The binder covers a patch of a NUDIX hydrolase from Bacillota made up of several strands, one side of a helix and the neighbouring loops. The patch mixes leucines and aromatic side chains with a few charged ones, and one strand offers backbone groups for hydrogen bonding. The binder is a nanobody that meets this surface mostly through its third variable loop, CDR3.

Target: MAIRKDNVKTVADTRFVRVFDLQYEEGAHYYDASRRELENIAAIKSENDFNSMLPDAVSGFLVIETPDSEPRLLLDYEYRYPTGQYMLSIPAGLVDESDKESDQPLFTAMKREIYEETGIMLKVTDDIRMVNPLVFNSPGFTDECTALIAMTAHLDDLSELNQKGAVGSEKFAGFLLATREEVLRLLRDGKDPHGHRYPMVTWCAMMYFVSDLWKA

Starting nanobody: QVQLQESGGGLVQAGGSLRLSCTTSGFPSGPKSTSWFRQAPGEEREFVGAINSDGSFTDYADSVKGRFTISRDNAKNTFYLQMNSLKTEDTAVYYCAARRYLLVGLRRPDFEDYWGQGTQVTVSS

Co-folded model of the target and the binder:
Amino acid sequence: MAIRKDNVKTVADTRFVRVFDLQYEEGAHYYDASRRELENIAAIKSENDFNSMLPDAVSGFLVIETPDSEPRLLLDYEYRYPTGQYMLSIPAGLVDESDKESDQPLFTAMKREIYEETGIMLKVTDDIRMVNPLVFNSPGFTDECTALIAMTAHLDDLSELNQKGAVGSEKFAGFLLATREEVLRLLRDGKDPHGHRYPMVTWCAMMYFVSDLWKA
Amino acid sequence: QVQLQESGGGLVQAGGSLRLSCTTSGFPSGPKSTSWFRQAPGEEREFVGAINSDGSFTDYADSVKGRFTISRDNAKNTFYLQMNSLKTEDTAVYYCAARRYLLVGLRRPDFEDYWGQGTQVTVSS
Repeated sequence: MAIRKDNVKTVADTRFVRVFDLQYEEGAHYYDASRRELENIAAIKSENDFNSMLPDAVSGFLVIETPDSEPRLLLDYEYRYPTGQYMLSIPAGLVDESDKESDQPLFTAMKREIYEETGIMLKVTDDIRMVNPLVFNSPGFTDECTALIAMTAHLDDLSELNQKGAVGSEKFAGFLLATREEVLRLLRDGKDPHGHRYPMVTWCAMMYFVSDLWKA
Repeated sequence: QVQLQESGGGLVQAGGSLRLSCTTSGFPSGPKSTSWFRQAPGEEREFVGAINSDGSFTDYADSVKGRFTISRDNAKNTFYLQMNSLKTEDTAVYYCAARRYLLVGLRRPDFEDYWGQGTQVTVSS
């Protein structure tokens, strides 16, 4: 059952994050963090609106193929302010208003983020497909959600990879390109090569890669 | 027991050339990437350059680009730093380093898995 809009109070409101007090019964409260304005939070959506909502972000499972080399999953190091660490991550970013002007806003957003964060301009011969149009990141705490999009890019070599397109508060520290066996090792270790934790979405990209679903 | 050993350091006049070698051992299939760093007295280690295992990607610090070349001889498990047009500011201890994973654009010493002992390069005026 969705919560009624008039039973929601805004507790904190910043440019990028809001906290809502959801009164789910008389005198009973649950706190919800969101990127969304009150009128768009998932907690108040009808079933139809919930099933048709766009995600906040896109996240990319990017496989790199080069001549005479086995395929590699592209991972990147991005500084995550809430953890205070550079974490082994995947290319990702928020869906912009300009992306929503396209007939395919999620693919438009993903292609833009790939270019900005890796320097790759996906070619007509490269593959891009929807894995899941919306998954929730941590629904016990927040309605933040992302699309999962798989891509295979065919590069002549790795010299054009770059992170020059980083914007705003973004901080990047290069790429790790991992073969299937290396991804299996990262999954078994539960940590990156330096013994640091990685985000759940990175685990998902690694599992997708070793499952061979990226080949479909 | 992975080991890296540098050689070829020494004294050279400004404008001269020197070639450093780094021999690797103990890797089952060799390192995925190898790199050179340098450290002047009282300073932090700074990135000089890197090459991946098949030579298809190289990266150089702006301060050495065009003057230094990294190469590798997989048959000898050795990689090289050819230093040309040396300047007095190139004086430093030079370290070779190696990685178990293919890292692109990571120039920070804390991402290196293994280090050599260092070899001194002194460039005189």

Residues are numbered sequentially along each chain, not by an antibody scheme. Every complex here is a model, and every binding outcome is predicted from those models rather than measured. Each mutant is built on, and compared with, the best nanobody so far, called the template.

## Mutant 1: S56Y and L102W

With S56Y in CDR2 and L102W in CDR3, computed binding goes down sharply. In the template, S56 only grazes target D157, whereas L102 rests against target R72 and forms a backbone hydrogen bond with target L177. The mutant cannot be placed reliably on the target. A bulky tryptophan may disturb that backbone pairing, but the effects of the two replacements cannot be separated.

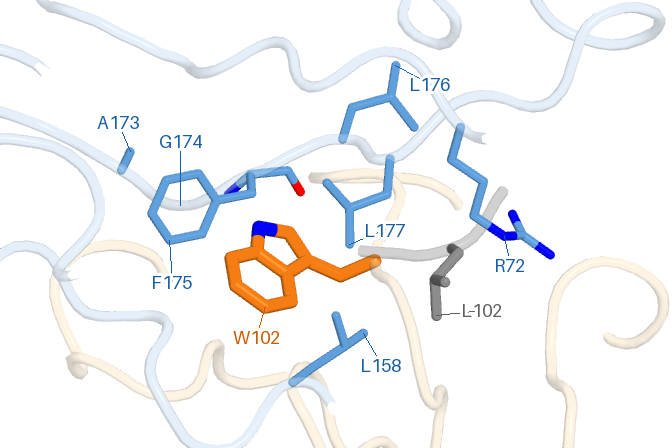
L102W beside target R72, L158 and A173 to L177, with the old side chain gray, the new one orange and target residues blue. Here and below, any dashes link polar atoms that lie close in one sampled model; only those that persist from model to model count as bonds in the text.

## Mutant 2: Y101D

Predicted affinity decreases greatly with Y101D in CDR3. The tyrosine lies against target L176, E182 and P193, and without it the model finds no dependable binding arrangement. Aspartate probably covers too little of this surface, and it would bring a negative charge near the target's glutamate.

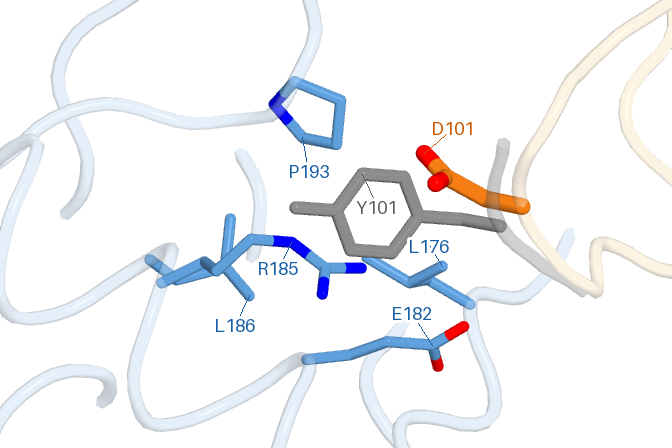
Y101D with target L176, E182, R185, L186 and P193.

## Mutant 3: F57G

The CDR2 replacement F57G leaves computed binding about the same. The phenylalanine leans on target L158, while glycine makes no lasting contact. Losing a whole ring at so little cost suggests that this contact is peripheral. The template keeps F57.

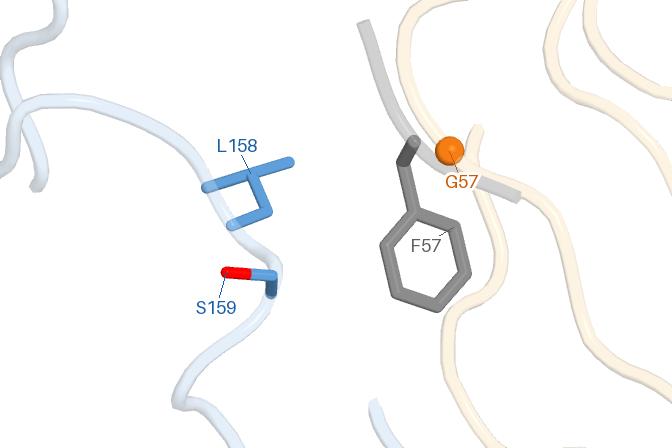
F57G near target L158 and S159.

## Mutant 4: V104F

V104F, in CDR3, sends computed binding far down. Valine nestles among target L161, F175 and L177, and its backbone hydrogen-bonds to that of target F175. No convincing complex emerges with phenylalanine, whose ring is probably too large to fit while the backbones stay paired.

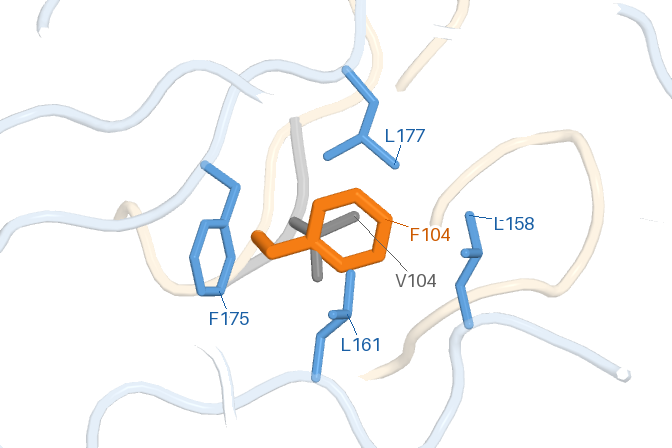
V104F among target L158, L161, F175 and L177.

## Mutant 5: V104I and R108V

Combining V104I and R108V in CDR3 leaves predicted affinity essentially unchanged. Isoleucine keeps both the packing and the backbone bond with target F175, and touches target L158 in place of L161 and L177. Its branched, nonpolar shape resembles valine's, which may explain the tolerance. At position 108, valine gives up arginine's contact with target Y86. Neither replacement is kept.

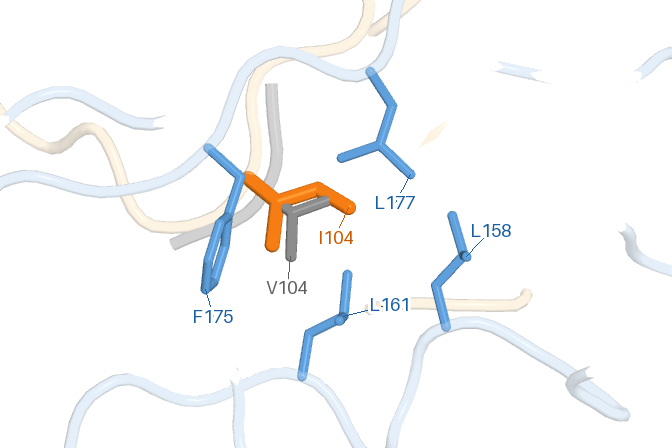
V104I with target L158, L161, F175 and L177.

## Mutant 6: Y101I

With Y101I, predicted affinity decreases. The tyrosine's fit against target L176, E182 and P193 gives way to an uncertain placement of the nanobody. Since isoleucine is nonpolar and still falls short, the site seems to need the reach or flat face of tyrosine as well as its hydrophobicity.

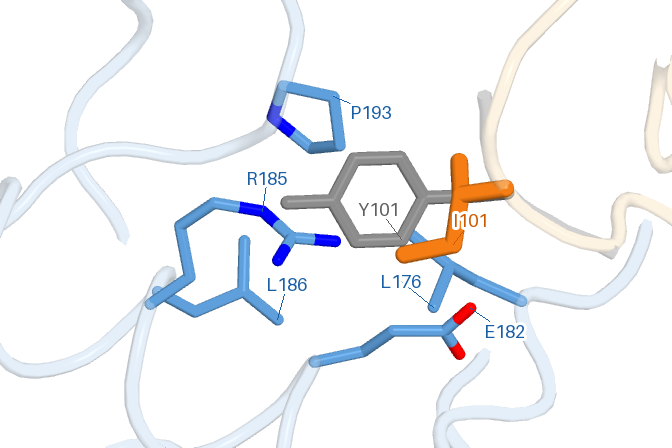
Y101I beside target L176, E182, R185, L186 and P193.

## Mutant 7: K32Y

Computed binding goes down when CDR1 carries K32Y. The lysine only brushes target E182, and the mutant has no trustworthy bound structure, so the contacts explain little. Lost attraction to the glutamate, or crowding by the ring, may contribute.

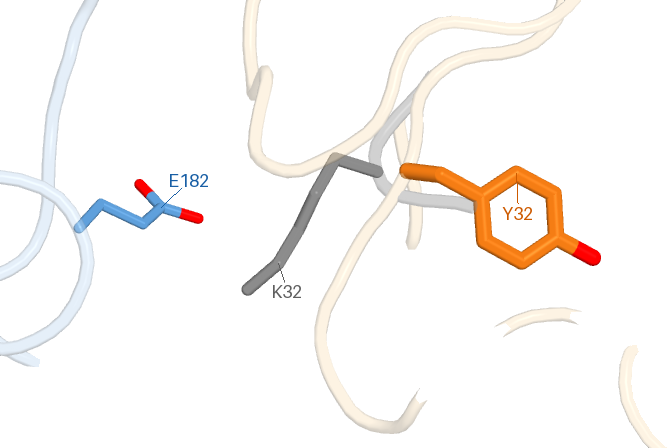
K32Y near target E182, with the mutant laid onto the template's pose.

## Mutant 8: F57Q and R108V

Predicted affinity holds roughly steady with F57Q and R108V. Glutamine preserves the contact with target L158 and adds hydrogen bonds to the backbone of target L158 and S159, while V108 again loses touch with target Y86. New hydrogen bonds often gain little because they replace bonds to water, which may be the case here. The template stays as it is.

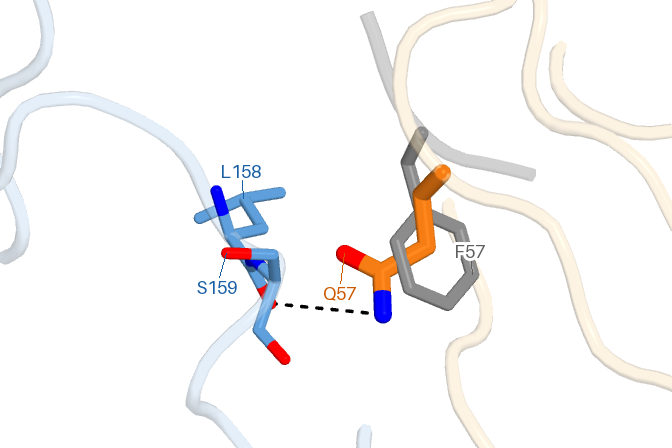
F57Q beside target L158 and S159.

## Mutant 9: L102Y

L102Y brings a large decrease in predicted affinity. Leucine sits against target R72 and pairs its backbone with target L177, but with tyrosine the model cannot settle on a complex. This single replacement supports the idea raised by mutant 1, that position 102 has little room for a large aromatic ring.

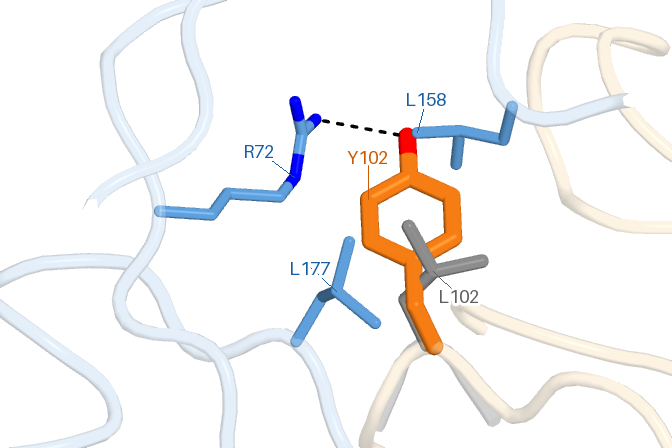
L102Y with target R72, L158 and L177.

## Mutant 10: L106V

With L106V in CDR3, computed binding goes up sharply. Leucine contacts target Y77 and A173, whereas the shorter valine lies on target G174. Glycine has no side chain, so a compact neighbour can approach the strand closely, perhaps helping the adjacent backbone pairing to seat. This mutant becomes the template.

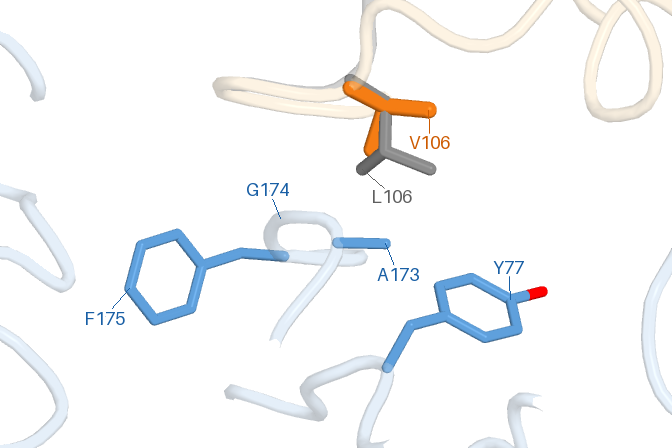
L106V beside target Y77, A173, G174 and F175.

## Mutant 11: F111Y

F111Y in CDR3 makes no appreciable difference to computed binding. Both rings touch target Y77 and H194, although tyrosine lacks phenylalanine's contact with target A173 and its backbone hydrogen bond to target H194. The added hydroxyl appears tolerable but of no benefit, and F111 stays.

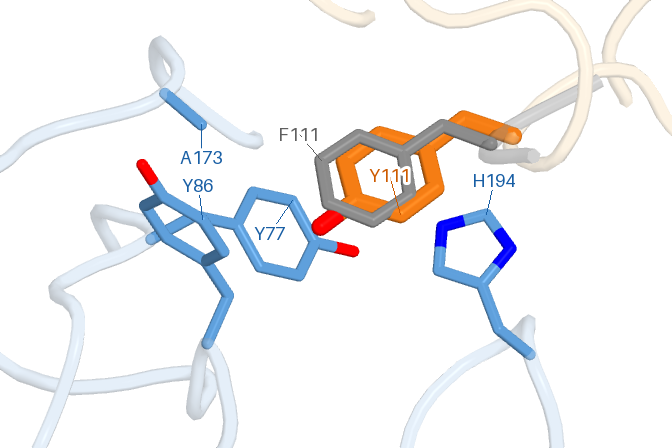
F111Y among target Y77, Y86, A173 and H194.

## Mutant 12: V104R

Predicted affinity decreases steeply with V104R. In the current template, valine fits against target L161 and F175 and keeps its backbone bond to the latter. Arginine yields no reliable complex, plausibly because a long, charged side chain is costly to bury in a small nonpolar site.

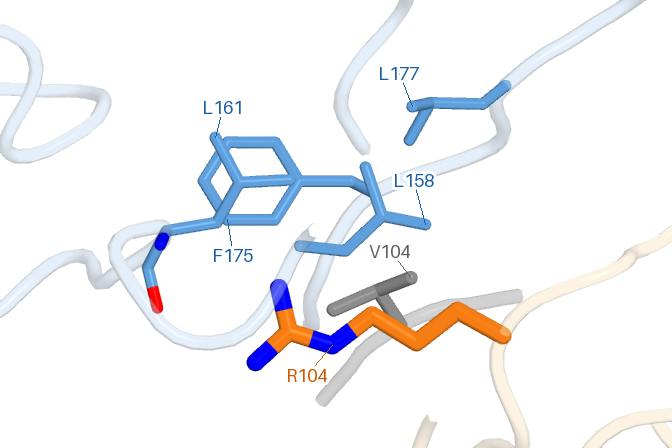
V104R laid onto the template's pose, with target L158, L161, F175 and L177.

## Mutant 13: V104T and G105I

Together, V104T and G105I drive computed binding far down. The template's V104 fills the space by target L161 and F175, and its G105 skims target A173 and G174; the mutant's position is left unresolved. Threonine would put a hydroxyl among nonpolar groups, while isoleucine adds bulk and restricts the backbone. Either or both could be responsible.

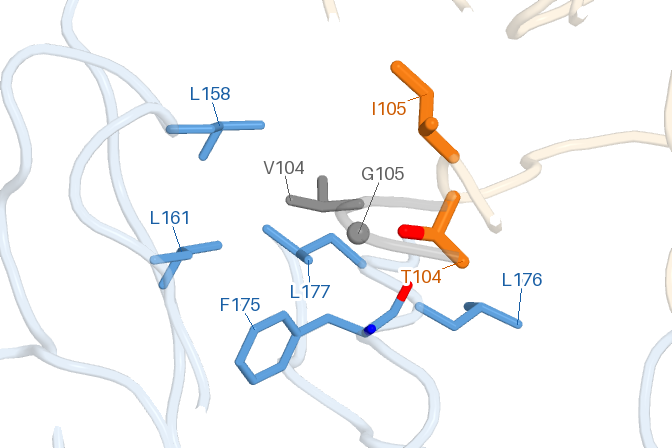
V104T and G105I laid onto the template's pose, with target L158, L161 and F175 to L177.

## Mutant 14: E112W

Predicted affinity increases with E112W in CDR3. Glutamate hardly reaches target H194, whereas W112 makes a backbone hydrogen bond to it. Elsewhere, binder R99 gains a hydrogen bond to target Y77 and a salt bridge with target D192. Binder F57 picks up contact with target L158, while F111 stops resting on target H194. The benefit may therefore come from a resettling of the loop more than from the ring itself. W112 joins V106 in the template.

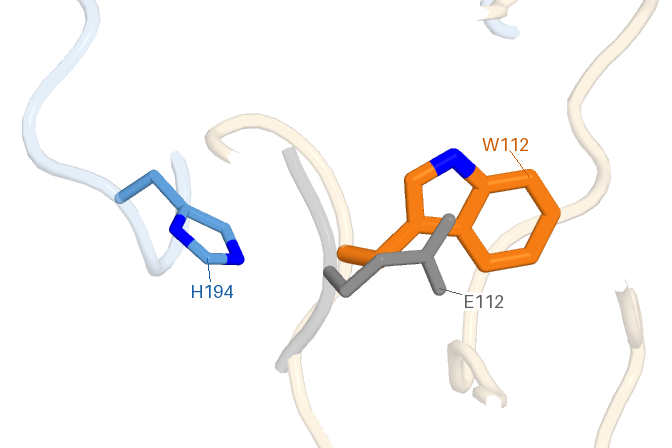
E112W beside target H194.

## Mutant 15: P28T

Computed binding stays about level with P28T in CDR1. Neither proline nor threonine makes a persistent contact with the target, as expected of a position outside the interface. The replacement is not carried forward.

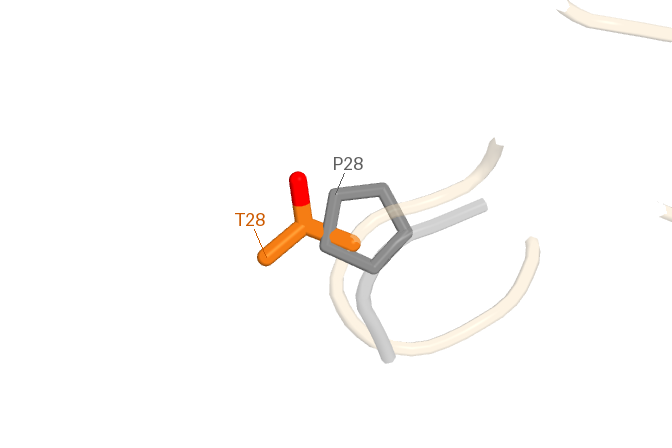
P28T, with no target residue close enough to be drawn.

## Mutant 16: R99D and D110E

With R99D and D110E in CDR3, computed binding goes up. Position 99 loses its bonds to target Y77 and D192, position 110 loses its backbone bond to target H194, and both new residues merely graze that histidine. Binder V106 also loses contact with target Y77, and F111 with target H196.

In exchange, binder L102 gains packing against target L177, R108 reaches target A173, and F111 forms a backbone hydrogen bond to target H194. A better fit along the loop may outweigh the lost salt bridge, though neither replacement can be credited alone. Both enter the template.

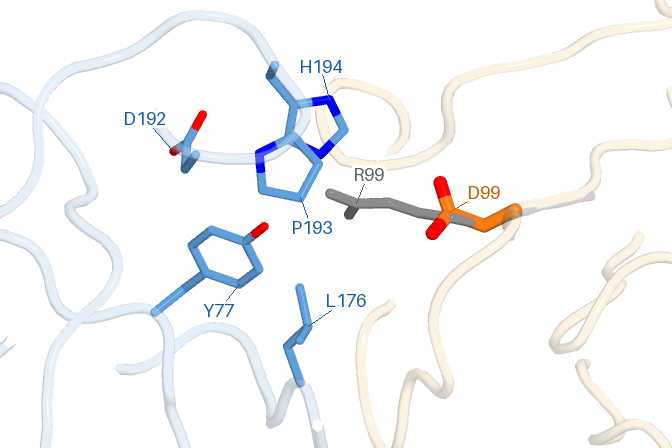
R99D with target Y77, L176, D192, P193 and H194.

## Mutant 17: R100D

R100D in CDR3 leaves predicted affinity much as it is. Arginine sits near the similarly charged target R185, while aspartate only just meets target E182. Any relief from repulsion may be offset by two losses: the hydrogen bond from binder Y101 to target R185, and the packing of binder F111 against target H194. The template keeps R100.

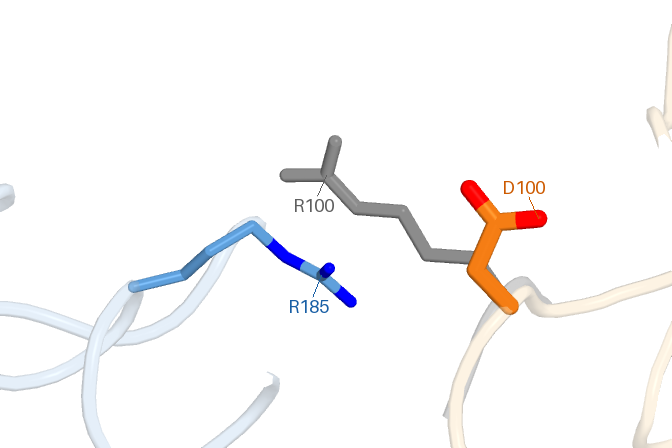
R100D near target R185.

## What this target wants from a binder

The best design overall is mutant 16, which carries R99D, L106V, D110E and E112W. Its predicted affinity is far higher than that of the starting nanobody, and its interface is modelled with confidence.

Final nanobody: QVQLQESGGGLVQAGGSLRLSCTTSGFPSGPKSTSWFRQAPGEEREFVGAINSDGSFTDYADSVKGRFTISRDNAKNTFYLQMNSLKTEDTAVYYCAADRYLLVGVRRPEFWDYWGQGTQVTVSS

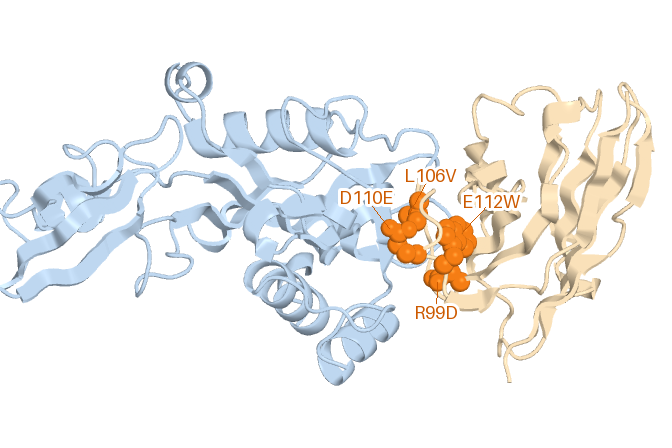
The whole final complex, with the target pale blue, the binder pale orange and the side chains that differ from the start as orange spheres.

The predictions favor a CDR3 that pairs its backbone with the target strand, binder L102 with target L177 and binder V104 with target F175. Modest aliphatic side chains suit this stretch: leucine at 102, valine or possibly isoleucine at 104, and valine at 106 over target G174. Position 101 favors tyrosine, which in the final model spans target L176, E182, L186 and P193 and hydrogen-bonds to target R185. Lysine is preferred to tyrosine at 32, where it ends up in a salt bridge with target E182.

Around target Y77 and H194, either phenylalanine or tyrosine serves at binder position 111, and the predictions favor W112 and the pairing of D99 with E110. Binder positions 28, 57, 100 and 108 tolerate the replacements tried. The changes to avoid, by these predictions, are large rings at 102, an aromatic or long charged side chain at 104, threonine at 104 combined with isoleucine at 105, and smaller nonaromatic substitutes for Y101.